Client: The target is an HTH cro/C1-type domain-containing protein.

Target sequence: MTSLAERLMQRRLELNLSQEDLARMAGVSRMAISKIEMGLTQNPRADNLFTLAKALRCSPYWLQTGKTDTTDGFPSQDLTRPRVETQTYSYPKISWVNAGNWSEAIELDNKFNTEDWISTCKNAGGNAFWLDVKGDSMTAPSGLSITEGMSILVNPDAEVLPGKLVVARLLDSNEATFKKYIEDSGKRYLKPLNPQYPLIEINGNCEIIGVVVEARIEF

Starting nanobody: EVQLVESGGGLVQPGRSLTLSCAASGFYIDLFRMGWYRQAPGKQRELVAAIRPSSTNYADSVKGRFTISRDNAKNSIYLQMNSLRPEDTALYYCARIAFSHRGRIAGVWGQGTQVTVSS

Structure prediction before any mutation:
């Protein structure tokens, strides 16, 4: 069982945050975080614990106790590994049906299967997931091309900027789609990299699920 | 660079009204599911209201009393809270709601604004 100090440090590093970054996000001093990570503060005040857990996107219960709730917390590293200067992260692979049919339900069923996990050195946050590329709408004749058979890592918490690759849900069809987000002359579009497919103008017809931050292929 | 800043919390008497505001930066709110959550002392954080491009949803405990809205030009969402009750006392959070692999409601959160309903 890990300590509060170890869990706080591990989770902070998983999110690629300095102590100063976490302090700013949680509204506490950097020294308060340092004291917890050194084991000098073992029972932080409830309000500080909550704000730290919020900033770390994990359960306050897990952060304080190390016990996992079925609805809270992020996977922790489970290994007796050699000394490693590079962190690895694992994210689940989900289906396009789940991504596209994600209902607006306030209370989500958590029966999601976690059997298919793919590891990467990319820290995409605790809510990231993989999708297998389907079809050829992002297969380009030149330049960046992301083809069927590849897997894409989606970060639902990322900043969305023009030029980013995104997964979006089309509200009319409830279909998830993988496109490039662009802005031109005051209008916003979802652009396929395959020029044989039409642009989709954004006009209240979609919502962004997340930003694609990695693509990979295995042979 | 994604930020959510809540404002408008305070101390109010039962039966009165309060409007919370949330200004977003780093993304356009009309492209995301947005929501208000609250957490009372000793309780789990719960969704209060959510807004999508085409719809709104409310927790049963606040239906008919609370209204979520957005102003895309100001990149802001609002929560109009009417007929406030002591049970509505909580820290209220603005959130960009995201899919989670464990069914958890996940997303980017603001710092929260305190609402206290008492005489």
């Amino acid at each position: 069982m890990t300590s509060l100090a170890e869990r706080l440090m591990q989770r902070r590093l998983e999110l690629n945050l300095s102590q100063e970054d976490l302090a700013r996000m949680a509204g506490v001093s950097r020294m308060a975080i340092s004291k917890i990570e050194m084991g000098l503060t073992q029972n932080p005040r409830a309000d500080n614990l909550f704000t730290l857990a919020k900033a770390l996107r994990c359960s306050p219960y897990w952060l304080q106790t190390g016990k996992t709730d079925t609805t809270d917390g992020f996977p922790s590293q489970d290994l007796t590994r050699p000394r490693v200067e590079t962190q690895t992260y694992s994210y689940p692979k989900i289906s396009w049906v789940n991504a596209g049919n994600w209902s607006e339900a306030i209370e989500l069923d958590n029966k999601f299967n976690t059997e298919d996990w793919i590891s990467t050195c990319k820290n995409a946050g605790g809510n990231a997931f993989w999708l297998d590329v389907k079809g050829d709408s992002m297969t380009a004749p030149s330049g960046l091309s992301i083809t069927e058979g590849m897997s894409i890592l989606v970060n639902p918490d990322a900043e969305v900027l023009p030029g980013k690759l995104v997964v979006a849900r089309l509200l009319d069809s409830n279909e998830a789609t993988f496109k490039k987000y662009i802005e031109d002359s005051g209008k916003r579009y979802l652009k396929p990299l395959n020029p044989q497919y039409p642009l989709i103008e954004i006009n209240g017809n979609c919502e962004i699920i997340g930003v694609v931050v990695e693509a990979r292929i295995e042979f | 660079e994604v930020q959510l800043v809540e404002s408008g919390g305070g101390l109010v008497q039962p039966g009165r009204s309060l409007t919370l505001s949330c200004a977003a930066s780093g993304f356009y709110i009309d492209l995301f599911r947005m929501g208000w959550y609250r957490q009372a002392p000793g309780k789990q954080r719960e969704l209060v209201a959510a807004i999508r491009p085409s719809s709104t949803n409310y927790a049963d405990s606040v239906k008919g009393r609370f209204t979520i809205s957005r102003d895309n030009a100001k990149n802001s969402i609002y929560l109009q809270m009417n007929s406030l009750r002591p049970e509505d006392t909580a820290l209220y959070y603005c959130a960009r709601i995201a899919f989670s692999h464990r069914g958890r409601i996940a997303g980017v959160w603001g710092q929260g604004t305190q609402v206290t309903v008492s005489s």

Consultant: Every structure and binding effect here comes from computation, not measurement.

Client: The first candidate changes the binder's aspartate 30 to tryptophan. What happens?

Consultant: Predicted affinity decreases sharply. Asp30, in CDR1, forms a salt bridge with the target's Arg188, and with tryptophan the binder cannot be placed reliably. Losing the charge, adding bulk or both could be responsible. The starting design remains the baseline.

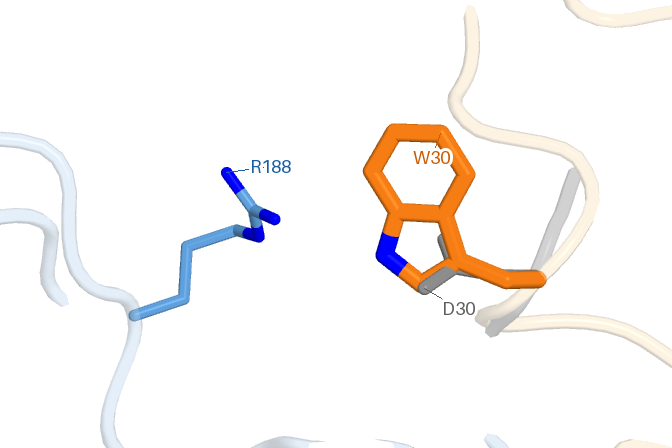
Aspartate 30 to tryptophan beside target Arg188, with the old side chain gray, the new one orange and the target blue. These views use one predicted model apiece and draw its polar contacts as dashes; the text follows the consensus of the predictions, so the two can differ.

Client: What about arginine 96 to asparagine, in CDR3?

Consultant: Predicted affinity decreases, so arginine stays. Arg96 hydrogen-bonds to the target backbone at Pro156, Asp157 and Ala158, whereas asparagine makes no lasting contact. It probably lacks the reach and charge to engage this acidic loop.

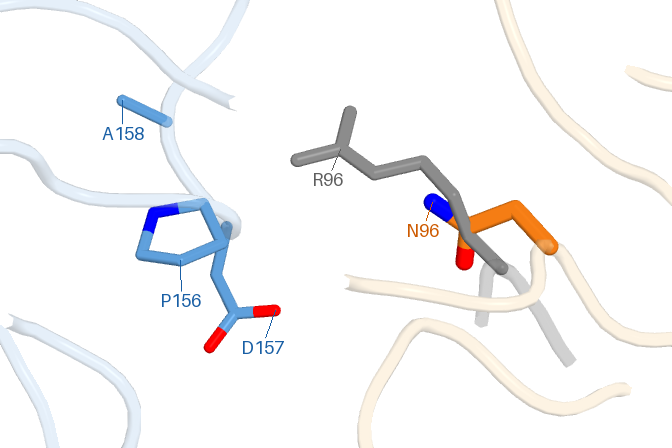
Arginine 96 to asparagine, with target Pro156, Asp157 and Ala158.

Client: And alanine 59 to glutamate, in CDR2?

Consultant: Predicted affinity is essentially unchanged. Alanine only grazes the target's Ile106, and glutamate finds no stable partner, suggesting a peripheral position. The mutation is not kept.

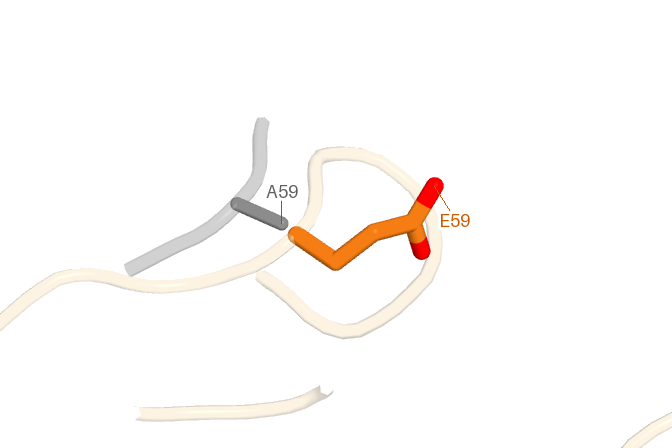
Alanine 59 to glutamate, with no target residue near enough to show.

Client: How does histidine 101 to leucine fare?

Consultant: It leaves predicted affinity about level, and the baseline keeps histidine. This CDR3 residue rests against the target's Pro92, Phe112 and Trp117. With leucine the binder shifts, exchanging Trp117 for the target's Ile94, so one hydrophobic contact may make up for another.

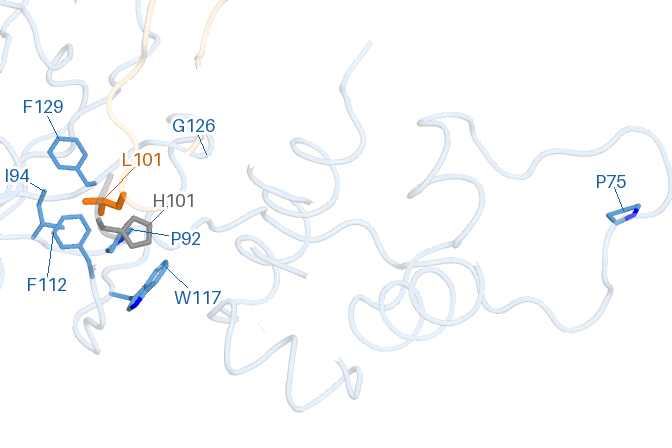
Histidine 101 to leucine among target residues including Pro92, Ile94, Phe112 and Trp117.

Client: Next door in CDR3, what does arginine 102 to asparagine do?

Consultant: Predicted affinity increases, making this the new baseline. Arginine only brushes the target's Asn110, and asparagine its Lys111, which explains little. However, the binder's His101 gains packing against target Asn127 and a hydrogen bond to the backbone of target Ala128, so the benefit may come from how the loop settles.

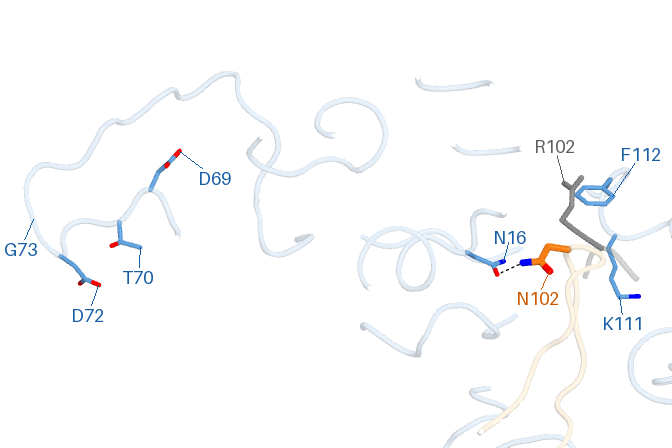
Arginine 102 to asparagine, with target residues including Lys111 and Phe112.

Client: And serine 100 to tryptophan, in the same loop?

Consultant: That decreases predicted affinity, so serine stays. Serine has no consistent contact in this baseline, while tryptophan lies against the target's Ile106 and Glu107. But the binder's Phe99 loses its packing with target Ile94, and its His101 with target Asn127. The large ring may gain contacts at its neighbors' expense.

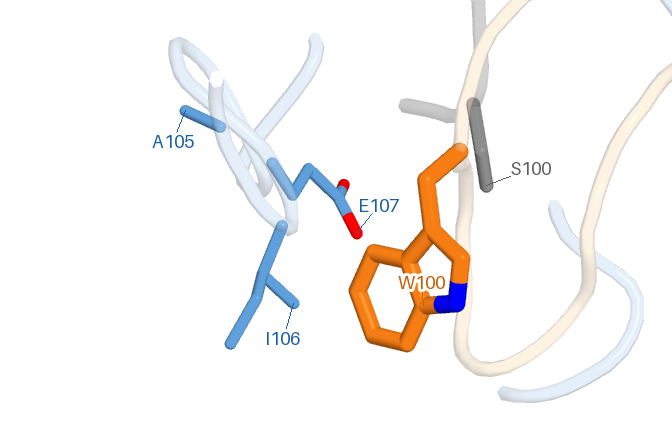
Serine 100 to tryptophan near target Ile106 and Glu107, with the old binder overlaid on the new pose.

Client: What comes of proline 53 to glycine, in CDR2?

Consultant: An increase in predicted affinity, and the mutation joins the baseline. Proline sits against the target's Leu171, while glycine only skims Leu171 and Gly204. Elsewhere, contacts are both lost and gained, with the binder's Arg33 now meeting target Glu104. Removing proline's rigid ring may let the surrounding residues fit better.

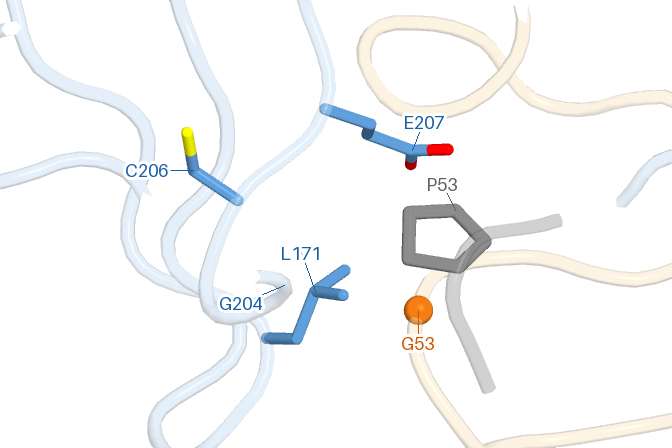
Proline 53 to glycine, with target Leu171, Gly204, Cys206 and Glu207.

Client: How about arginine 33 to serine, in CDR1?

Consultant: Predicted affinity decreases, and the baseline stands. Arg33 forms salt bridges with the target's Glu104 and Glu207, leans on its Trp102 and hydrogen-bonds to that residue's backbone. Serine offers only hydrogen bonding to Glu207. Pairing with the acids apparently outweighs arginine's closeness to the target's positive Arg169.

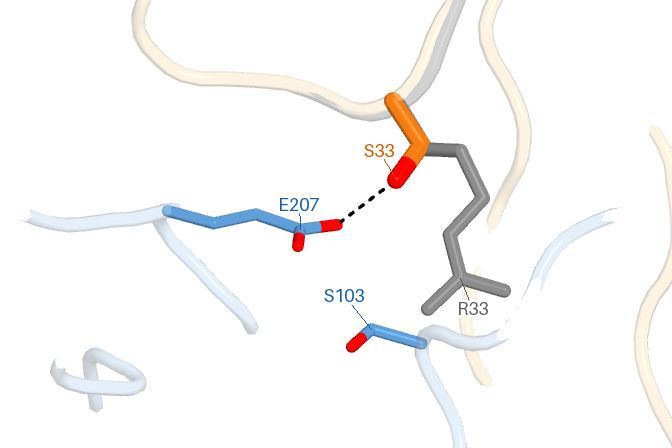
Arginine 33 to serine near target Ser103 and Glu207, with the old binder overlaid on the new pose.

Client: And arginine 52 to asparagine, in CDR2?

Consultant: Predicted affinity holds steady. Arg52 makes a salt bridge with the target's Glu104 but also lies near its Arg169. Asparagine instead hydrogen-bonds to target Glu207, and that bond, with less repulsion, may offset the lost bridge. The baseline retains arginine.

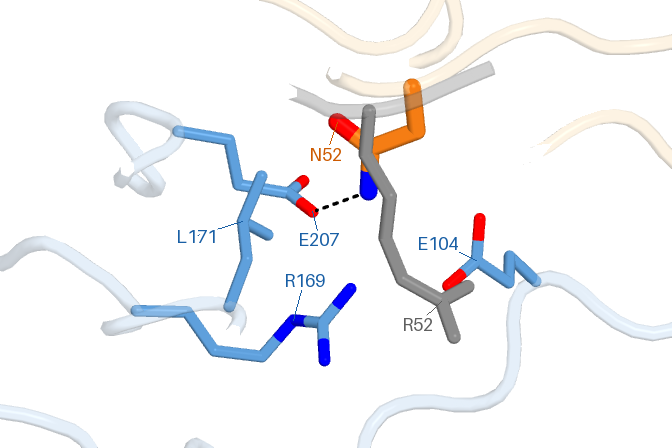
Arginine 52 to asparagine, with target Glu104, Arg169, Leu171 and Glu207.

Client: What does arginine 33 to glutamine give?

Consultant: A decrease in predicted affinity, so Arg33 stays. Glutamine still rests on the target's Trp102 but cannot form the salt bridges to Glu104 and Glu207. Together with serine, it suggests that polarity alone does not replace the positive charge here.

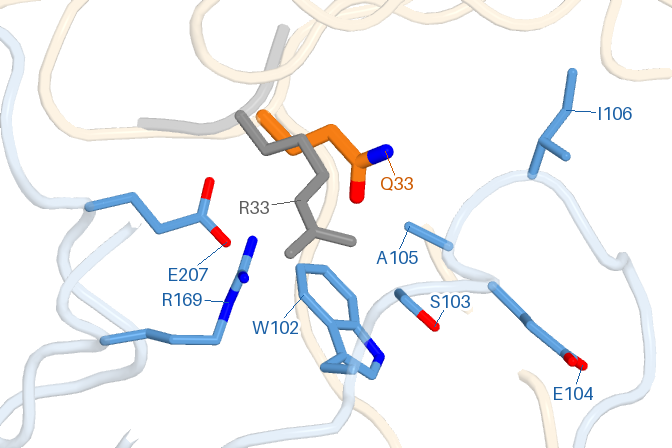
Arginine 33 to glutamine, with target residues including Trp102, Glu104, Arg169 and Glu207.

Client: The next candidate changes arginine 96 to tyrosine. How does it compare?

Consultant: Predicted affinity decreases steeply, and it is set aside. In the current baseline, Arg96 forms a salt bridge with the target's Glu159. Tyrosine instead hydrogen-bonds to the backbone of target Pro156, and the binder shifts. A bulky neutral ring seems poorly suited to this acidic spot.

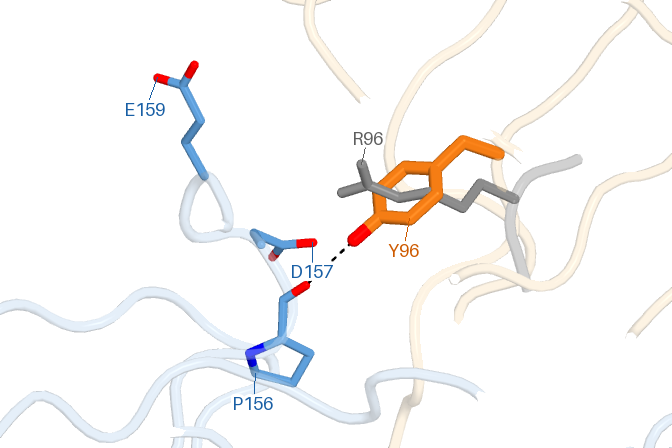
Arginine 96 to tyrosine, with target Pro156, Asp157 and Glu159.

Client: And arginine 96 to lysine?

Consultant: There is little change in predicted affinity, and arginine remains. Lysine holds no persistent contact, even with the target's Glu159, so direct contacts do not explain this. A flexible positive side chain near the acidic loop may be enough without a fixed salt bridge.

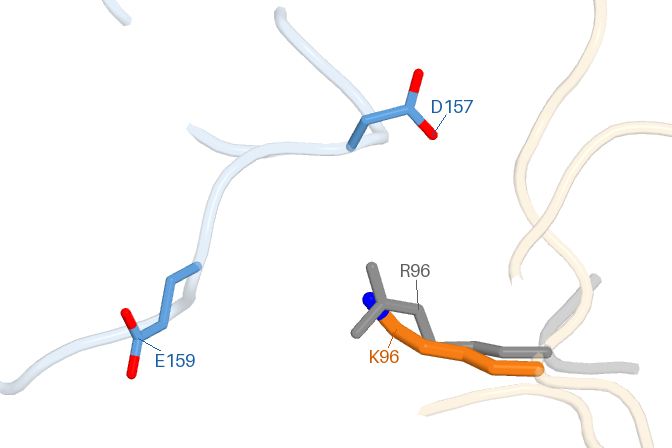
Arginine 96 to lysine, with target Asp157 and Glu159.

Client: What about isoleucine 105 to tyrosine, in CDR3?

Consultant: Predicted affinity increases, and this candidate becomes the baseline. Isoleucine scarcely reaches the target's Glu107. Tyrosine settles against the target's Asn127 and Asp157 and hydrogen-bonds to Asp157. A broad ring tipped with a hydroxyl plausibly suits this polar surface, though contacts also rearrange elsewhere, with the binder's Arg33 leaving target Trp102.

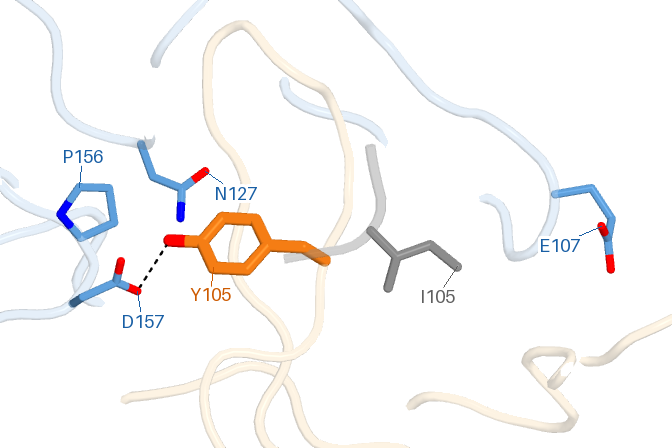
Isoleucine 105 to tyrosine, with target Glu107, Asn127, Pro156 and Asp157.

Client: From there, what does tyrosine 105 to arginine do?

Consultant: It decreases predicted affinity, so tyrosine is kept. Arginine engages the same target residues, with packing and a hydrogen bond at Asn127 and a salt bridge to Asp157. Those contacts look favorable, so the cost may lie in losing the ring's fit, or in nearby losses such as the binder's Ser100 no longer packing against Asn127.

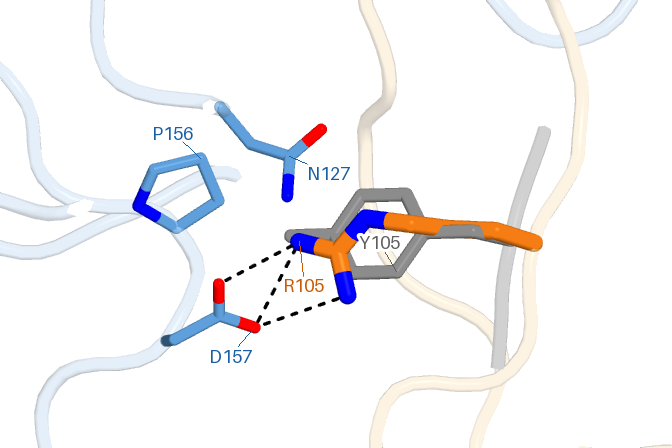
Tyrosine 105 to arginine near target Asn127 and Asp157, with the old binder overlaid on the new pose.

Client: How does tyrosine 28 to asparagine fare, in CDR1?

Consultant: The decrease in predicted affinity is large, and the baseline stands. Tyr28 lies against the target's Arg188, which the smaller asparagine hardly reaches. The binder shifts, and its framework loses packing with target Glu159 and Ile106. Aromatic rings pair well with arginine's flat charged end, so this one may help set the binder's orientation.

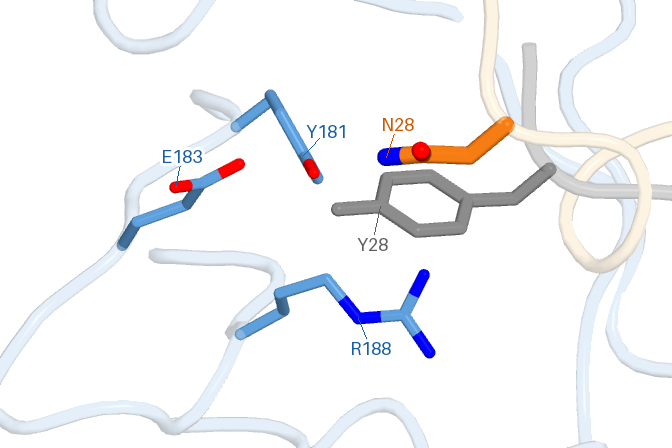
Tyrosine 28 to asparagine, with target Tyr181, Glu183 and Arg188.

Client: And arginine 96 to histidine?

Consultant: Predicted affinity decreases greatly, so arginine stays. The salt bridge to the target's Glu159 gives way to a glancing contact with its Pro156. Histidine is shorter and mostly uncharged at neutral pH, which fits the apparent need for a long, positive side chain here.

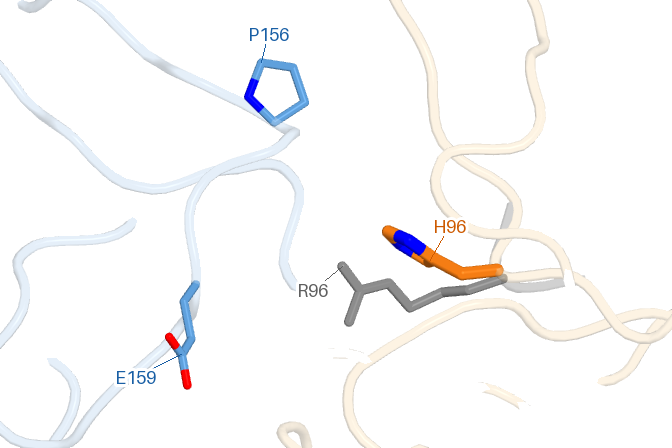
Arginine 96 to histidine, with target Pro156 and Glu159.

Client: What happens with leucine 31 to glutamine, in CDR1?

Consultant: This brings a large decrease in predicted affinity and is not kept. Leu31 nestles among the target's Tyr181, Ile202 and Ile208, and its backbone hydrogen-bonds to that of Ile208. With glutamine, no dependable binding arrangement emerges. Burying a polar amide in that hydrophobic patch is probably costly.

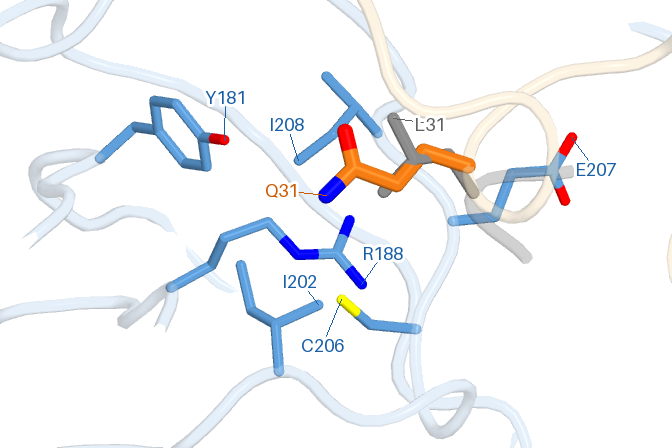
Leucine 31 to glutamine, with target residues including Tyr181, Ile202 and Ile208.

Client: Which candidate is best overall?

Consultant: The one combining arginine 102 to asparagine, proline 53 to glycine and isoleucine 105 to tyrosine. Its predicted affinity is far above the starting design's, and its interface is modelled with confidence.

Final sequence: EVQLVESGGGLVQPGRSLTLSCAASGFYIDLFRMGWYRQAPGKQRELVAAIRGSSTNYADSVKGRFTISRDNAKNSIYLQMNSLRPEDTALYYCARIAFSHNGRYAGVWGQGTQVTVSS

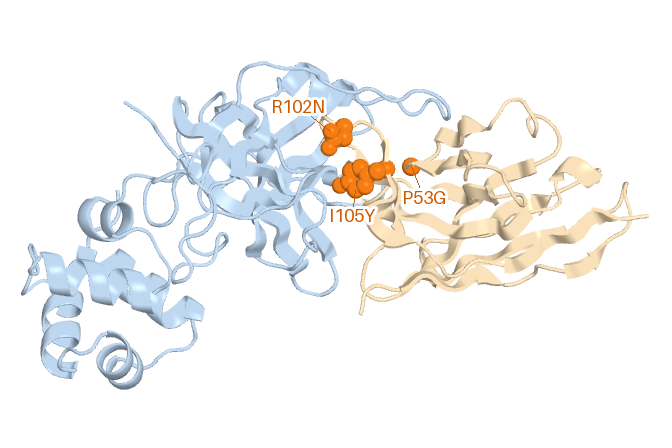
The whole final complex, with the target pale blue, the binder pale orange and the side chains that differ from the start as orange spheres.

Client: So what does this target want from a binder?

Consultant: In CDR1, the predictions favor an aromatic residue at 28 and an acid at 30, both against the target's Arg188, and a hydrophobic residue at 31 among its Tyr181, Ile202 and Ile208. Each of these rests on a single replacement. They also favor arginine over serine or glutamine at 33, although its salt bridges are absent from the final model.

In CDR3, they favor arginine or lysine at 96, near the target's Glu159, and tyrosine at 105, against its Asn127 and Asp157. The binder's Gly53 and Asn102 appear to help indirectly, while positions 52, 59 and 101 tolerate the mutations tried.

The changes to avoid are a neutral residue at 33 or 96, a polar amide at 28 or 31, and tryptophan at 30 or 100. As arginine at 105 shows, even a new salt bridge can accompany lower predicted affinity, so weigh each new contact against what the rest of the interface loses.